# Nanobody design against Lactobacillaceae 7,8-dihydroneopterin aldolase

Target sequence: MKIKLNDMQFHSYIGFYPAEREVGQDITVNLTLTLPDRPLETYLSDDLTQTVNYGDVYDLVTAMATAKNEIKLIETLAAQMIQAIHQQFPNEIEQINVRIKKHNLPINGILDSAEIELVG

Starting nanobody (the binder), numbered sequentially: QVQLQESGGGLVQAGGSLRLSCAASGSTLSDYPVGWYRQAPGKQRELVAVIARSASYIADSVKGRFTISRDNAKNTVYLQMDSLRPEDTAVYYCNAVDRGIRGEQYWGQGTQVTVSS

Predicted structure:
């Protein structure tokens, strides 16, 4: 089973330069959680304990994305999200795919965003 | 507006314990992700722990020594700090993050923790 949190938008205070971190920038986060394959009957019980609560995942992502902890790289932010989610759901998630988009680039080109993708 | 006040900091010997409190007024903390941060002089501000409705996170640097908890009746978040080390010396801040469109943040003034050898 896969759980996807799509197009989560945050004002994030990450950046290589101090002024960039002070002002902040908008980012978009996409998350795919791959859970172990389970019989369909597992989900018929209507039991929250049989799945991952995506509300809890959203709250952890929010805390990491908006943290004012002087992080420079979106790769570091993605790694922290993966680590926090695995810590909350130990042995429940096989794989986490995180994609983070920056919309405000220092290059005045014809593109919507730059994106990193980290799997863990 | 949410207002946050940290307390419980002070001077403690290495190996000792402290409990920091982050008390809120103006709104209910259980509706917000609440984080604890620390910053030592000349160092980068570091995220230490997070608590949300039913989720929590503890940074690797303090995992096994620090615990985060919430008392909804007192509208307070706690950071229990055990087995303290001199490198834990810092100003500790709490914040709350609104889940709204902009993720507005509310910060306390900070409380000093000093761990002597």

All structures and outcomes here come from computation, not measurement.

## CDR2 and CDR3 along the target helices

The first candidate, S54I+R99Y+I101M, is predicted to bind far worse than the starting design, which remains the incumbent. In CDR2, isoleucine loses the hydrogen bonds that binder S54 makes to target D56 and Q88. In CDR3, binder Y99 lies against target Y58, D59 and T62 and hydrogen-bonds to D59, but cannot reproduce arginine's salt bridge to it. Binder residue 101 only grazes target Q9 either way, so the lost polar contacts are the likelier cause.

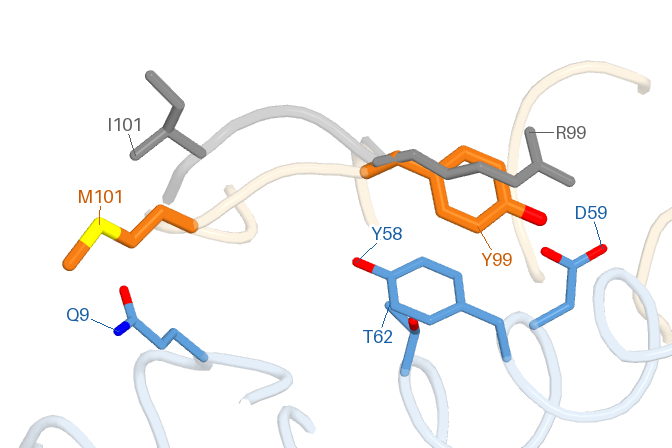
R99Y and I101M, old side chains in gray and new in orange, with target Q9, Y58, D59 and T62 in blue. These views use one predicted model apiece and draw its polar contacts as dashes; the text follows the consensus of the predictions, so the two can differ.

With Y57L+V97I, predicted affinity falls sharply. Binder Y57 in CDR2 rests on target M64, Q83, A84 and Q87 and hydrogen-bonds to Q83, while binder V97 in CDR3 just brushes target T62 and T66. The candidate cannot be placed reliably on the target. Losing the broad aromatic ring is a plausible reason, though the mutations are not separated.

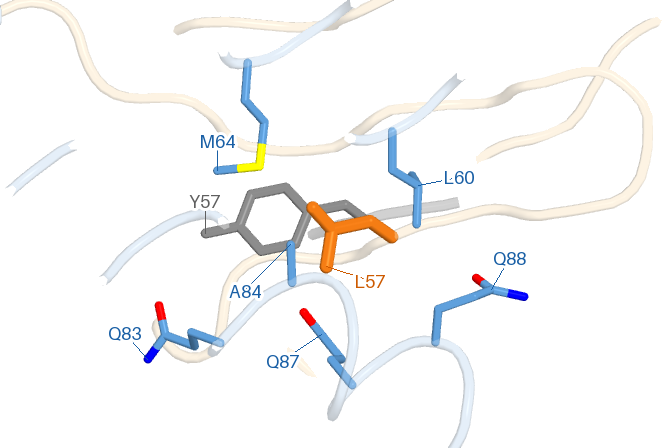
Y57L with target L60, M64, Q83, A84, Q87 and Q88.

S54N+Y57N has a negative predicted effect. Binder N57 still reaches target M64 and A84 but gives up Q83 and Q87, and binder N54 loses serine's hydrogen bonds. The backbone bond from binder I58 to target Q87 also goes, suggesting that CDR2 sits less snugly.

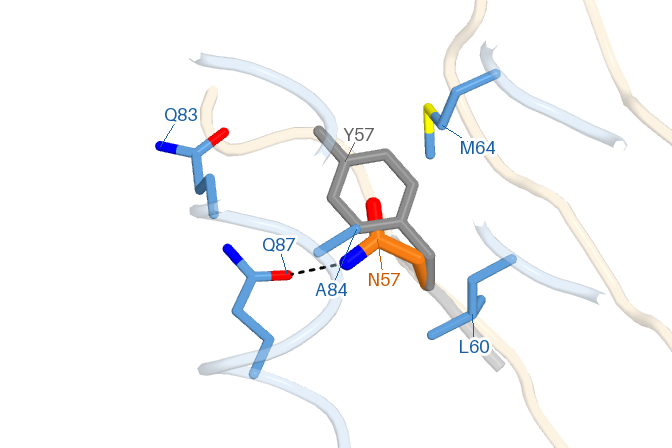
Y57N with target L60, M64, Q83, A84 and Q87.

S56F+Y57L+R102S is much less likely to bind, by the model. No dependable pose emerges. The mutations remove the ring of binder Y57 and the charge that pairs binder R102 with target D26, and add bulk at binder S56, whose backbone bonds to target Q88. Any of these could contribute.

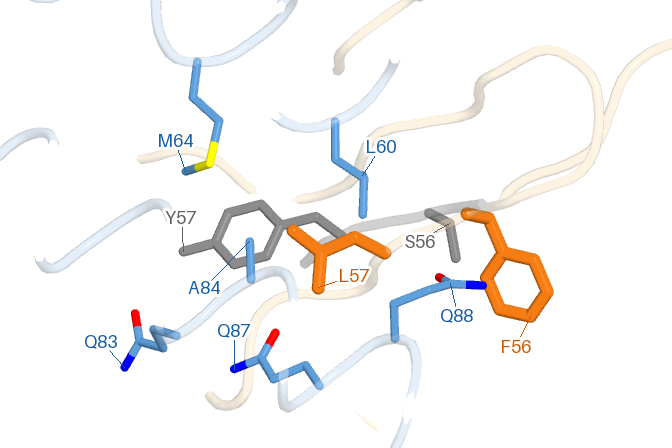
Y57L and S56F with target L60, M64, Q83, A84, Q87 and Q88.

I101L leaves predicted affinity about level and is not kept. Both isomers only skim target Q9 from CDR3, so moving the side chain's branch point probably matters little.

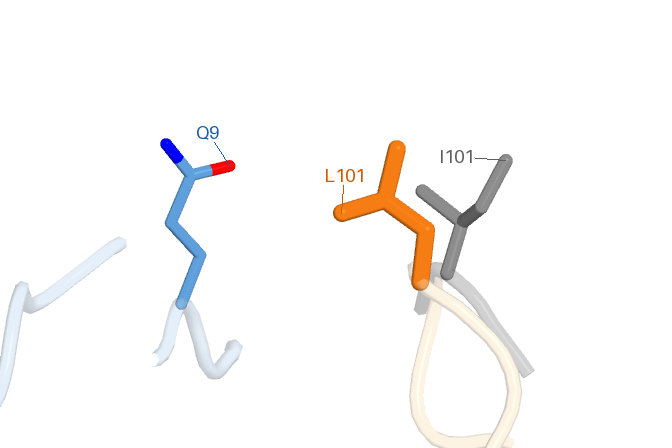
I101L with target Q9.

Y57W is predicted to bind better and becomes the incumbent. Like tyrosine, tryptophan lies on target M64, A84 and Q87 and hydrogen-bonds to Q83. The larger indole may cover this partly nonpolar helical patch more fully while still offering a hydrogen-bond donor. Elsewhere, binder framework Y37 trades contact with target N69 for a hydrogen bond to the backbone of target K68.

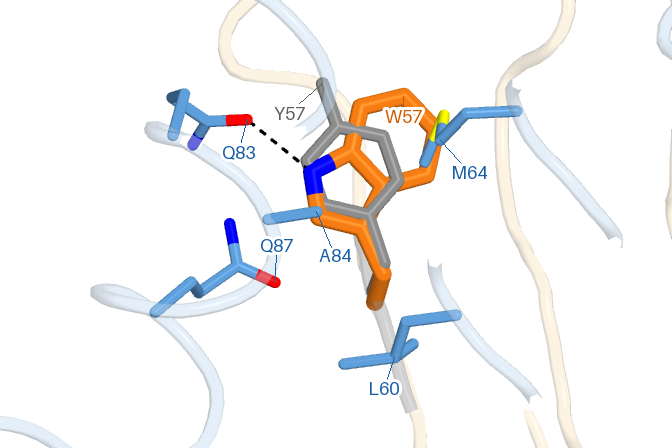
Y57W with target L60, M64, Q83, A84 and Q87.

## The flanks and tips of CDR2 and CDR3

Predicted affinity falls with V97A. In the incumbent, binder V97 sits against target T66, which the shorter alanine hardly reaches. Binder I101 gains contact with target Q9, but the salt bridge from binder R102 to target D26 disappears. Valine may therefore help position CDR3 as well as fill space.

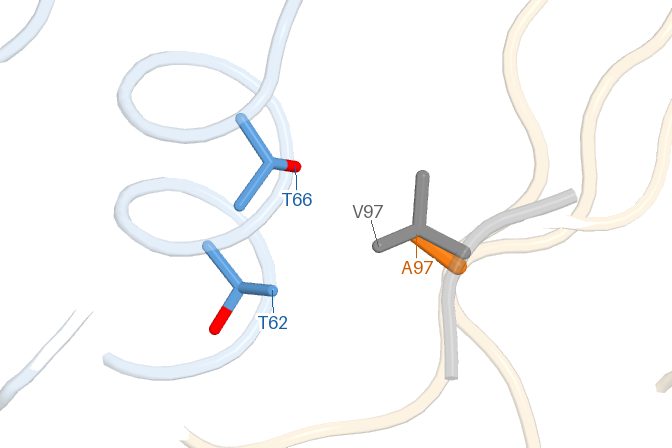
V97A with target T62 and T66.

I58Y is predicted to bind worse. This CDR2 position holds target Q87 through a backbone hydrogen bond, which survives. Nearby, binder R53 and S54 gain backbone bonds to target D56, while binder S54 releases target Q88 and binder A55 leaves target L60. The bulky ring may act indirectly by shifting the loop.

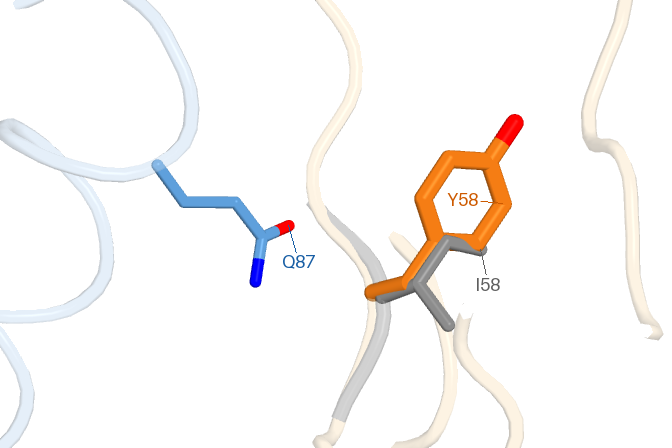
I58Y with target Q87.

The predicted effect of I101T is neutral, and the incumbent stays. Neither residue makes a lasting contact with the target, which may be why a polar side chain is tolerated here.

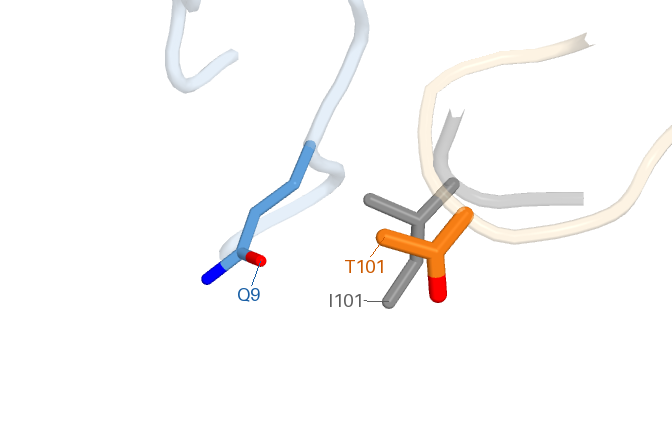
I101T with target Q9.

V50D+S54N+I58V has a strongly negative predicted effect, and the model finds no trustworthy placement for it. In the incumbent, binder V50 meets target A63, while the backbones of binder S54 and I58 bond to target Q88 and Q87, respectively. Burying a carboxylate against alanine would be costly, although V50D is not tested alone.

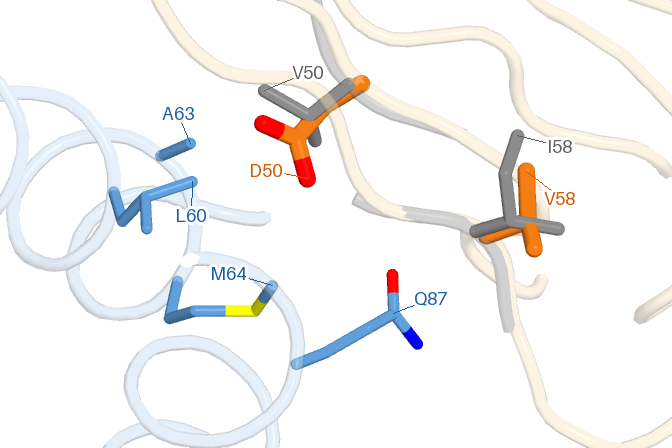
V50D and I58V, laid onto the earlier design's pose, with target L60, A63, M64 and Q87.

By the model, S54G+S56G+I101L is less likely to bind. Both CDR2 positions lose their backbone bonds to target Q88, and binder A55 between them comes away from target D56, L60 and Q88. Binder residue 101 stays out of steady contact, and I101L alone is neutral in the starting design. That points to the glycines, which may make the turn too flexible.

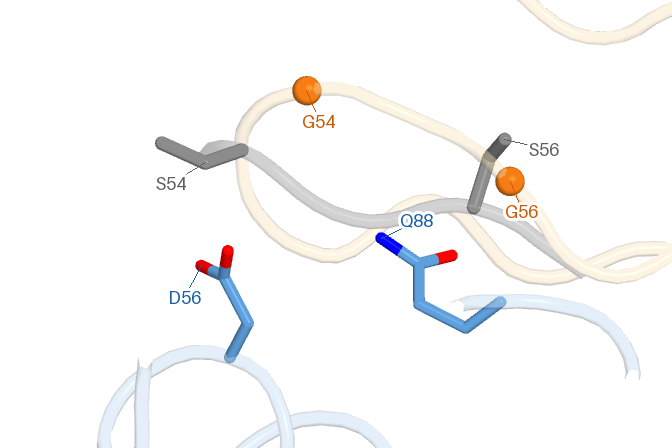
S56G and S54G with target D56 and Q88.

## CDR1, the CDR2 turn and the target strand

Predicted affinity rises with L29V+I58L+I101G, and all three mutations enter the incumbent. Binder G101 forms a main-chain hydrogen bond with the backbone of target H11, in a strand, where isoleucine had no steady contact. Binder R99 adds a backbone bond to target Y58, and binder Y37 settles against target K68. Binder L58 keeps the bond to target Q87, and position 29 in CDR1 remains off the interface. Glycine may ease the approach of CDR3 to the strand, but its share of the gain is unknown.

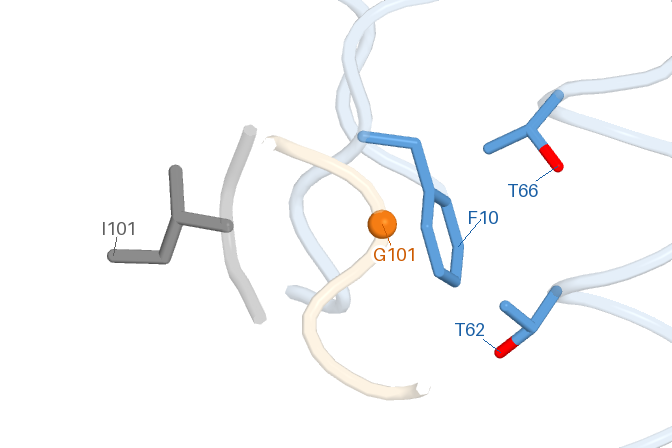
I101G, with the old binder laid onto the new pose, beside target F10, T62 and T66.

S54A+A55G+G101I is predicted to bind much worse. Binder A54 contacts target D56 but loses the bond to Q88, and binder G55 gives up alanine's packing against target D56, L60 and Q88. Framework hydrogen bonds to target K68 and E70 also vanish. Binder I101 retains the backbone bond to target H11, so that bond does not require glycine, and the losses in CDR2 and the framework seem the better explanation.

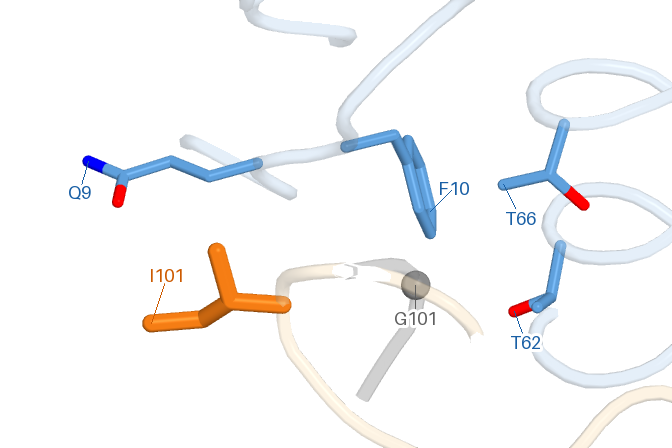
G101I with target Q9, F10, T62 and T66.

For R53K+S56Y+R99P, predicted affinity falls steeply. Proline removes binder R99's salt bridge to target D59 and its backbone bond to target Y58. In CDR2, binder K53 grazes target D59 as arginine does, and binder Y56 preserves the backbone bond to target Q88, though neighbouring S54 loses its own. Proline, uncharged and conformationally restrictive, is the leading suspect among the three.

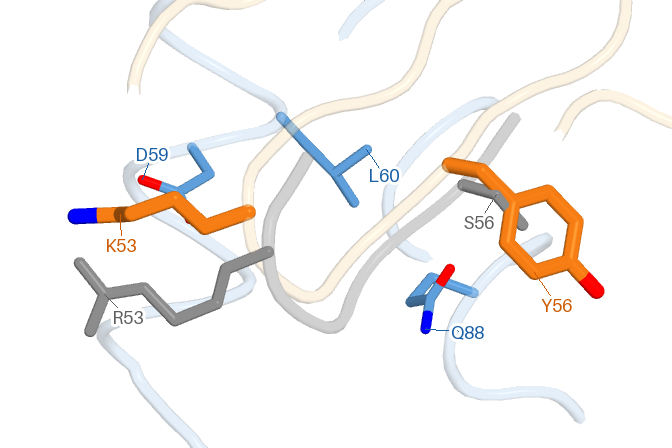
S56Y and R53K with target D59, L60 and Q88.

P33I+A52G has a positive predicted effect and takes over as incumbent. In CDR1, binder P33 scarcely reaches target D59, whereas isoleucine fits against target D59, T62 and A63. Binder G52 makes less contact with target D59 than alanine does, but adjacent R53 now lies against target G55 and D59 and adds a backbone bond to D59. One side chain growing as another shrinks may let both loops fit the helix more closely; neither mutation is tested separately.

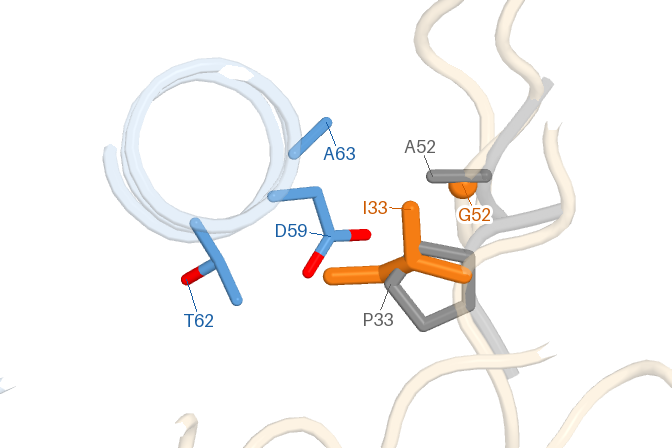
P33I and A52G with target D59, T62 and A63.

R53F+A55N+G101T is predicted to bind worse. Binder F53 keeps the backbone bond to target D59 but loses the salt bridge. Binder N55 hydrogen-bonds to target D56 yet leaves the nonpolar target L60, and binder T101 loses the bond to target H11. New contacts from binder W57 to target L60 and Q87 apparently do not compensate.

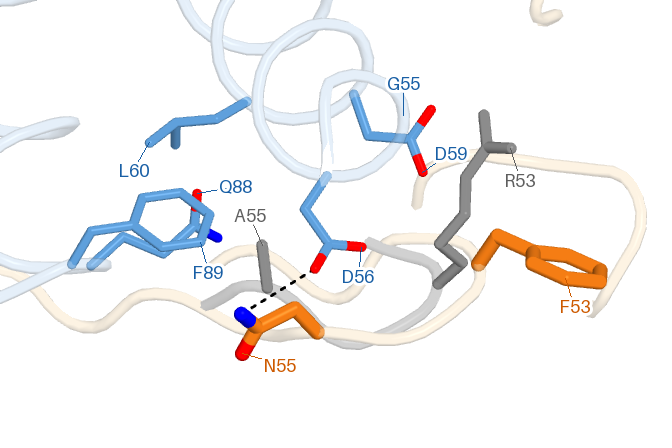
A55N and R53F with target G55, D56, D59, L60, Q88 and F89.

With S54E, predicted affinity is essentially unchanged, and the incumbent stands. Glutamate loses serine's side-chain hydrogen bond to target D56 but keeps the backbone one. Tolerance of an acid beside aspartate suggests that, in this design, binder position 54 works mainly through its backbone.

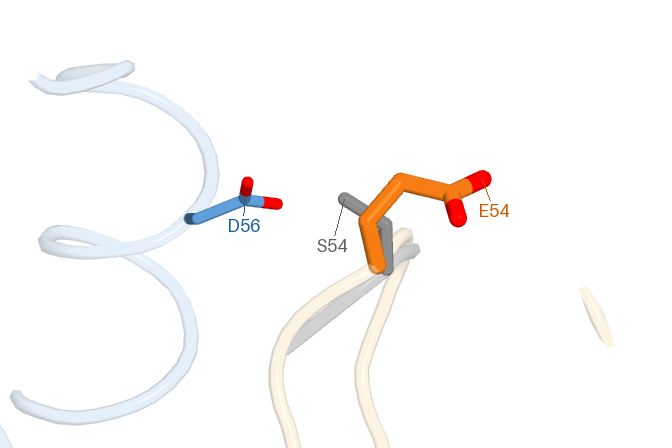
S54E with target D56.

## The whole interface

The best design carries L29V+P33I+A52G+Y57W+I58L+I101G. It has a confidently modelled interface and is predicted to bind far better than the start.

Final sequence: QVQLQESGGGLVQAGGSLRLSCAASGSTVSDYIVGWYRQAPGKQRELVAVIGRSASWLADSVKGRFTISRDNAKNTVYLQMDSLRPEDTAVYYCNAVDRGGRGEQYWGQGTQVTVSS

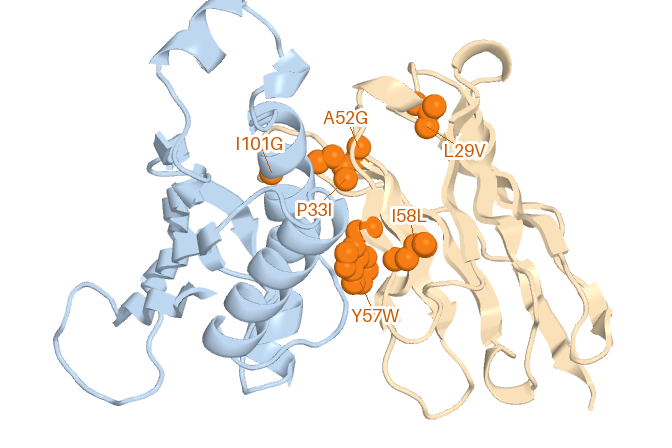
The final complex, with the target in pale blue, the binder in pale orange and side chains that differ from the start as orange spheres.

The predictions favor a large aromatic at binder position 57, preferably tryptophan, over target M64, A84 and Q87. They also favor aliphatic residues along the target helix from D59 to T66: binder I33 (paired with G52), V50 and V97. Binder R53 and R99 supply positive charge for target D59, as binder R102 does for target D26.

Backbone hydrogen bonds carry much of the rest. The favored binder keeps a compact S54–A55–S56 turn against target D56 and Q88, has L58 beside target Q87, and brings G101 up to the strand at target H11. Binder framework Y37, Q44 and W107 hold the target's K68–E70 loop, though no mutation tests them.

The predictions argue against alanine at binder position 97 and tyrosine at 58. On the less direct evidence of combined mutations, they also disfavor shrinking binder residue 57, placing a charge at 50, putting glycine at 54–56 and removing the arginines that pair with the target's aspartates.